Mutating a nanobody against a Nonomuraea anti-sigma factor antagonist

The target was an anti-sigma factor antagonist from Nonomuraea: MPRLRLAHQQLPGVTVIAVIGEMDAANRAQLEAYIAEVQPAPPGRLVFDLSEVPFMDSSGLHVLLTCATNCLKDGGAVHLAAVQRMPARLFELTGVMVHVPVHDTVESAITAALAS

The starting binder was a 124-residue nanobody: QVQLVESGGGLVQPGGSLRLSCVASGFSFSSSDGDIGGWFRQAPGKEREGLSLIIDGSDAYTSYSDSVKGRFTISRDNAKNTVYLQMNSLKPEDTAVYYCVAVNAVRGGFSDYWGQGTQVTVSS

Backbone model:
């Protein structure tokens, strides 16, 4: 089974979290703990780099949406970037883009996050 | 065979309320796999609009589009394998066919299921 790997970069005004591997129930707690560890104090602007995420189930989606809701409540925002075909189809079927902005590239997500 | 059946639609006056139900068979909303339930609607001549979604069991995540937030509430009843949409303060612009969707995403793929739809008409 592929292991989930996580990395982050603190930029002025935005935190970028890179997720590498599948996002599912087996690693949900690992992802939640990492976000909590690296998330800036409110208000926080987060970009998730999903370029290396080939698969996501409802547990993975739940983590991202919960993070987005919490950030919005605190005056921040979450942006998703570089979504692969399989997770993108999940987003389409569930209407995720109504709730969280999705960008083709990490660079455009960072630009959007800084403009908000 | 998986089947989703919506009910509870109908004609209602502006300001009224309706409760839509989506009963699943051959599929469980309370699955430990964290299945996703949702509601979409489509008005004549418009694209289908996502309204609300509910994820995971009794500690469910719920969210709403801006167009219905504060007026509509999604919920579920595990004993009846049913997802609900409580619609309050209905407006003529809420007139549409309402669809229930269920999505199960597992390693190697996912499956999506849609109901046949139930008509909601808000008119004086």

The site was mostly helical. The target offered nonpolar side chains at L61, L65, M86, L90 and L93, interspersed with S58, H62, R89, T94 and H99, alongside a loop carrying F55, M56 and D57. Numbering runs sequentially along each chain and follows no antibody scheme.

All structures and effects described here were computed, not measured in an experiment. Each variant made two mutations in the current lead, which at first was the starting nanobody.

The first variant changed V to N at position 103 and R to N at position 107, both in CDR3, and predicted affinity fell sharply. V103 had rested against target T94, while R107 had formed salt bridges with target E22 and D24. The variant could not be placed reliably on the target, so the cost of losing a nonpolar contact or a charge could only be inferred.

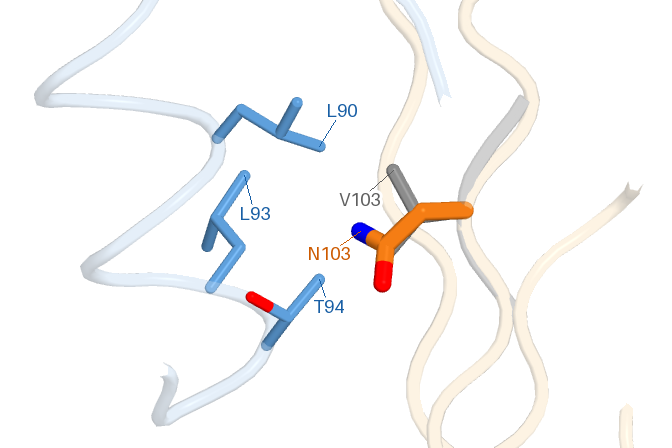
V to N at binder position 103 near target L90, L93 and T94, with the old side chain gray, the new one orange and target residues blue. Here and below, any dashes link polar atoms that lie close in one sampled model; the text counts only contacts that most of the models share.

Changing I to N at position 55 and G to A at position 109 was predicted to weaken binding greatly. In CDR2, I55 had lain against target L61 and H62, whereas G109 in CDR3 had only grazed target F55 and M86. No dependable model of the complex emerged, though an amide was plausibly a poor partner for the target's leucine.

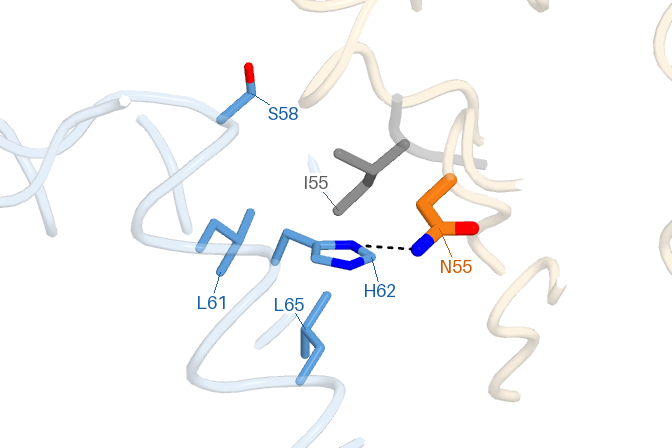
I to N at binder position 55, with target S58, L61, H62 and L65.

Next came L to Q at position 53 and G to W at position 108, computed to be strongly unfavorable. L53 in CDR2 had touched target T94, and G108 in CDR3 had no consistent partner. The binding arrangement was again uncertain. Either added polarity at 53 or bulk in place of a flexible glycine could have been responsible.

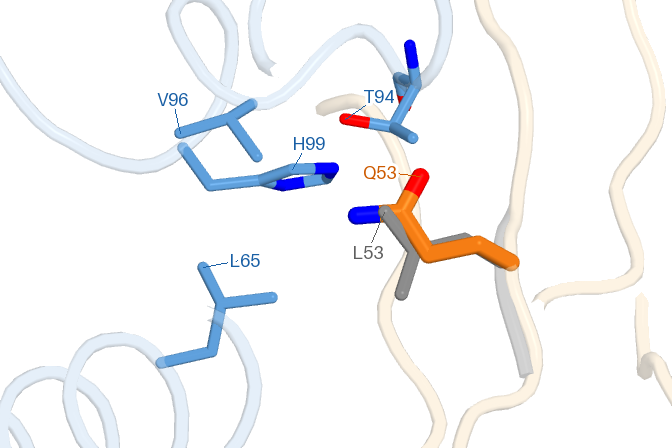
L to Q at binder position 53, with target L65, T94, V96 and H99.

With Y to F at position 61 and F to Y at position 110, predicted affinity rose greatly. In CDR2, F61 kept the ring's contacts with target H62, L65 and T66 but gave up hydrogen bonds to target T69 and the L65 backbone. In CDR3, F110 had met target M86 and R89. Y110 also reached target F55 and L90 and hydrogen-bonded to the backbone of M56 and M86.

A hydroxyl that finds backbone partners can anchor a ring among nonpolar neighbors, which offered a likely explanation, although neither mutation was tested alone. This variant became the current lead, carrying both forward.

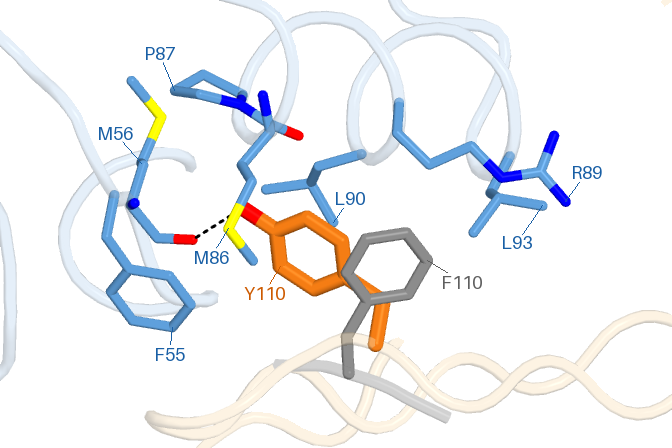
F to Y at binder position 110, with target F55, M56, M86, R89 and L90.

The predicted effect of L to F at position 53 and Y to R at position 110 was strongly negative. In the current lead, L53 touched target L65, T94 and H99, but F53 lost H99. R110 lacked the tyrosine's backbone hydrogen bonds and brought a positive charge close to target R89, probably causing repulsion. Framework contacts with target T94, V98 and H99 also disappeared.

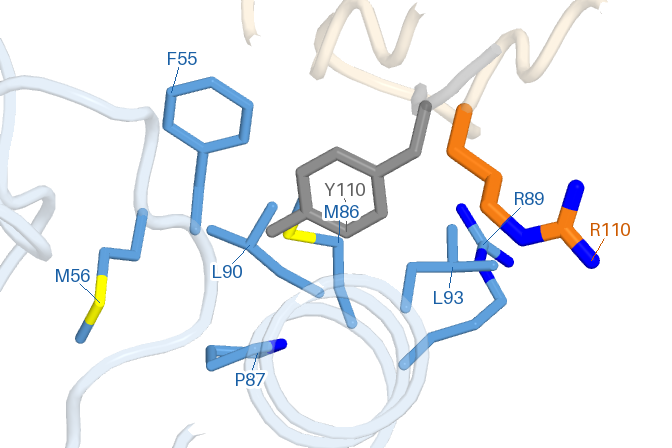
Y to R at binder position 110, with target M56, M86, R89 and L93.

A variant with V to Y at position 106 and D to Q at position 112, both in CDR3, was predicted to weaken binding. Residue 106 only brushed target F55 in either form. Q112 stayed against target L93 and added a hydrogen bond to its backbone, so the contacts did not explain the decline.

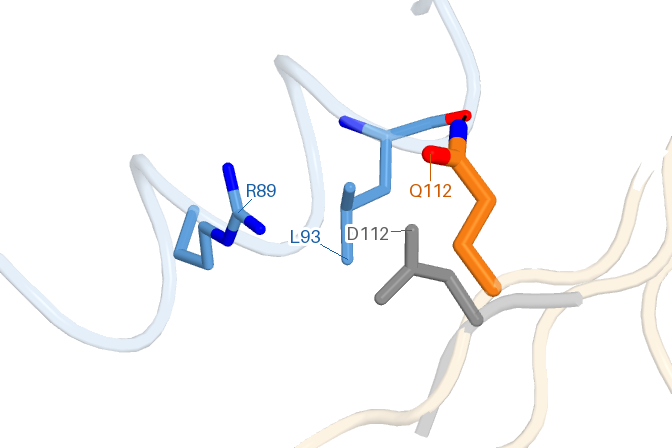
D to Q at binder position 112, with target R89 and L93.

When V to Y at position 106 was paired with D to W at position 112, predicted affinity also fell. Their contacts with target F55 and L93 persisted, but the backbone of binder D59 lost a hydrogen bond to target H62. Both this variant and the previous one removed a negative charge near target R89, a possible cause that could not be separated from their shared Y106.

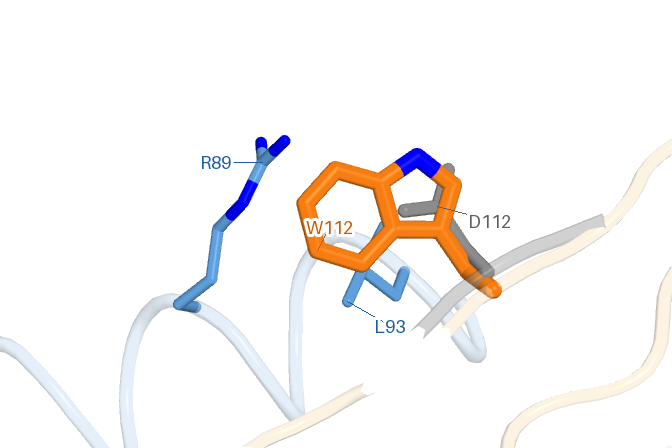
D to W at binder position 112, with target R89 and L93.

Mutating I to N at position 36 and L to R at position 53 was computed to be highly unfavorable. I36 in CDR1 had sat against target S58 and T94, which N36 scarcely reached. R53 hydrogen-bonded to the target's T94 backbone but left L65 and H99, and binder S63 lost its hold on H99 too. The new polar bond apparently did not repay the lost packing.

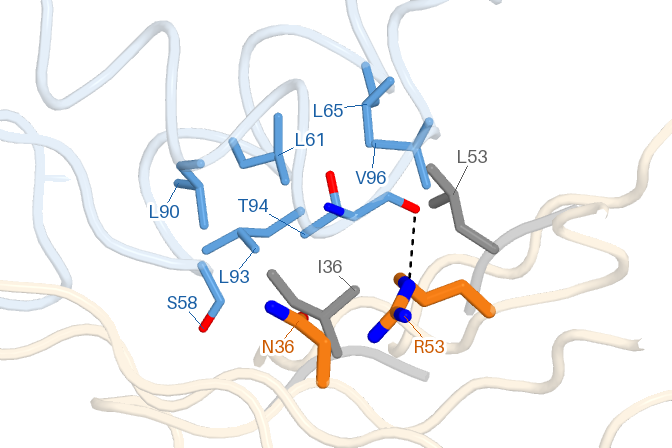
L to R at binder position 53 and I to N at 36, with target S58, L65, T94 and V96.

In CDR2, D to E at position 56 and S to H at position 58 left predicted affinity about the same. Neither original residue had engaged the target consistently. E56 still did not, and H58 merely skimmed target R28, so the current lead was kept.

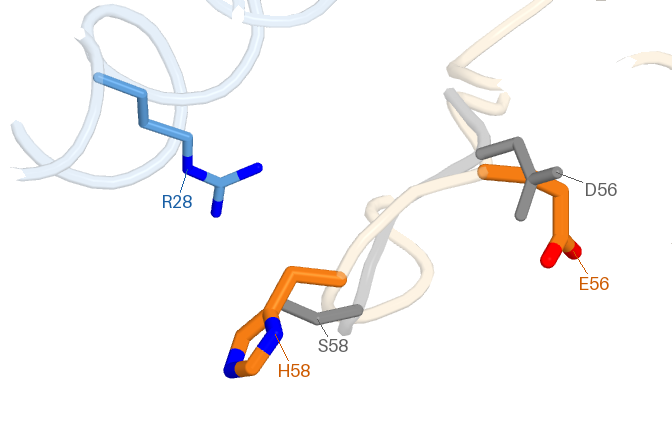
S to H at binder position 58 and D to E at 56, with target R28.

For I to R at position 36 with G to A at position 108, the predicted effect was large and negative. R36 retained contact with target S58 and T94 and even hydrogen-bonded to that serine, while A108 lost a faint contact with target F55. However, binder L53 parted from target L65, and binder V103 from target T94. The long, charged arginine may have disturbed the packing around it.

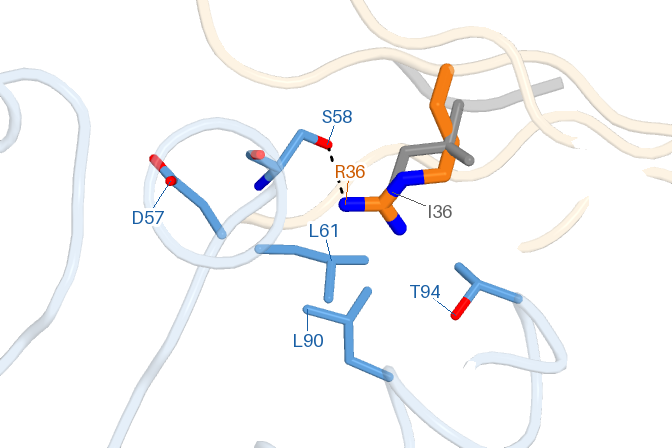
I to R at binder position 36, with target D57, S58, L61, L90 and T94.

Changing V to W at position 103 and G to M at position 108 was predicted to weaken binding severely. Like the valine, W103 touched target L93 and T94, and it added a hydrogen bond to the L93 backbone. M108 only grazed target M86. Meanwhile binder F40 lost target T94, and binder L53 lost target L65 and H99, suggesting that the extra bulk displaced neighboring contacts.

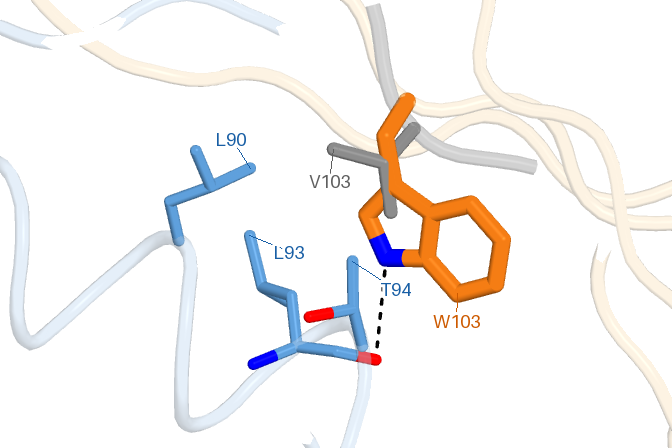
V to W at binder position 103, with target L90, L93 and T94.

The pair S to D at position 58 and R to S at position 107 was computed to be roughly neutral and was not kept. Binder residue 58 remained out of contact, and S107 gave up the salt bridge to target E22. That bridge therefore seemed to contribute little, which pointed to the loss of V103 as the likelier problem in the first variant.

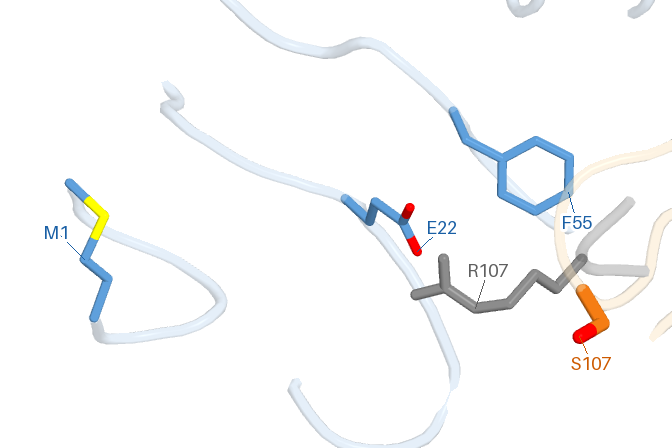
R to S at binder position 107, with target M1, E22 and F55.

After L to S at position 53 and F to V at position 61, predicted affinity fell. S53 hydrogen-bonded to the backbone of target T94 but no longer reached L65 or H99. V61 held target H62 and L65 but lost T66. Both side chains had shrunk, and they probably covered the helical surface less completely.

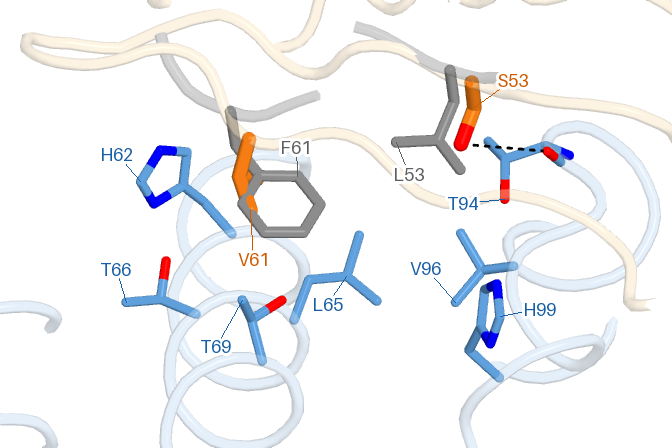
F to V at binder position 61 and L to S at 53, with target H62, L65, T66, T94 and H99.

Mutating S to G at position 58 and V to S at position 106 made little difference to predicted binding. Binder residue 58 still had no regular partner, and S106 brushed target F55 as the valine had. Both positions appeared peripheral, and the current lead stayed.

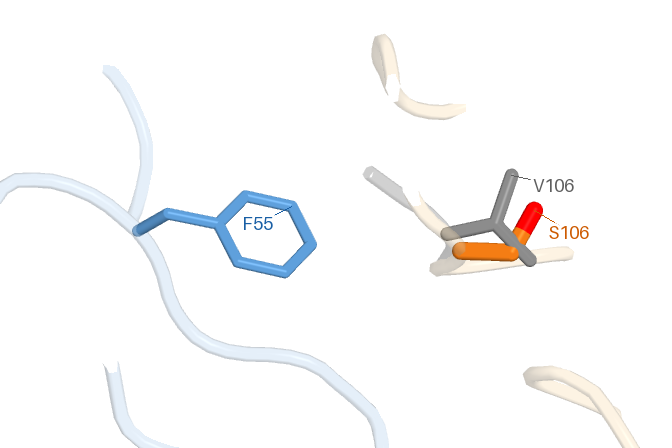
V to S at binder position 106, with target F55.

Combining F to R at position 61 with Y to A at position 110 was computed to be unfavorable. R61 preserved the contacts with target H62, L65 and T66 and added a hydrogen bond to T66. A110, however, lost the tyrosine's backbone hydrogen bonds and hardly reached target M86, R89 and L93. Removing the tyrosine was the more probable cause, though binder L53 also lost target L65.

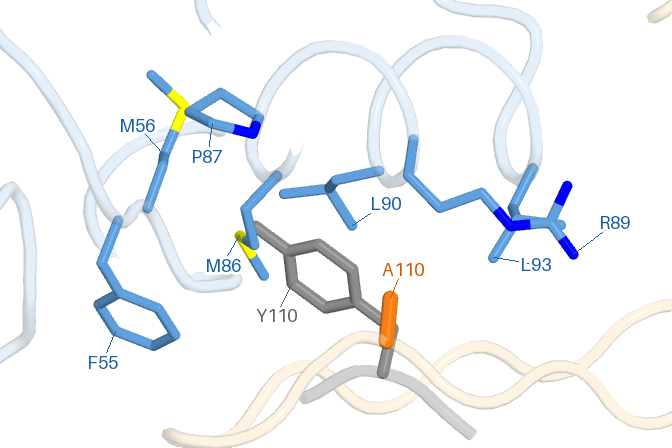
Y to A at binder position 110, with target F55, M56, M86, R89 and L90.

Changing G to T at position 57 and A to T at position 105 was predicted to strengthen binding. Where G57 in CDR2 had made no lasting contact, T57 leaned on target H62 and hydrogen-bonded to it. In CDR3, T105 kept the alanine's contact with target D57 and added a hydrogen bond to the target's S58 backbone. Binder F40 also gained target L93. The small threonines seemed to add bonds without dislodging their neighbors, although their separate contributions were unknown. Both were kept.

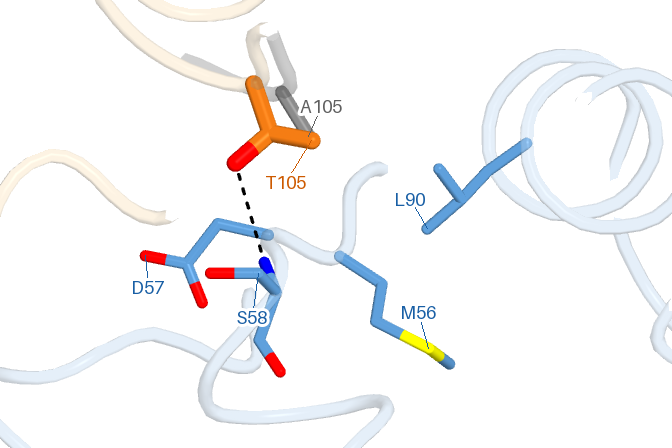
A to T at binder position 105, with target M56, D57, S58 and L90.

That variant was the best overall, with predicted affinity far above that of the starting nanobody. It carried G to T at position 57, Y to F at position 61, A to T at position 105 and F to Y at position 110.

Its sequence was: QVQLVESGGGLVQPGGSLRLSCVASGFSFSSSDGDIGGWFRQAPGKEREGLSLIIDTSDAFTSYSDSVKGRFTISRDNAKNTVYLQMNSLKPEDTAVYYCVAVNTVRGGYSDYWGQGTQVTVSS

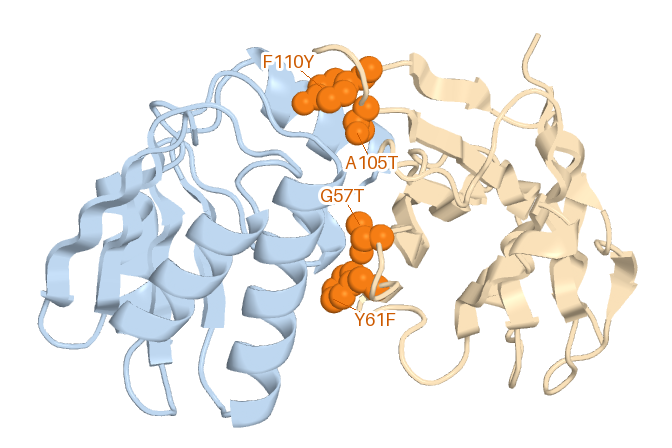
The final complex, with the target pale blue, the binder pale orange and side chains that differ from the start as orange spheres.

Taken together, the predictions favored a binder with medium-sized nonpolar side chains at I36, L53, I55 and V103, covering target L61, L65, L93 and T94. They favored aromatic rings alongside these, with F61 over target H62, L65 and T66, and Y110 bonded to the backbone of target M56 and M86. Threonines at binder positions 57 and 105 were favorable as a pair. Framework F40 and S63 supported the interface, and an acid at 112 seemed worth retaining, since it formed a salt bridge with target R89 in the final model.

Binder positions 56, 58 and 107 tolerated some change, as did 106 when given serine. The predictions disfavored variants that put polar, charged or oversized residues in the nonpolar core, shrank its side chains, or placed a positive charge beside target R89. New hydrogen bonds accompanied predicted gains only when the surrounding packing survived.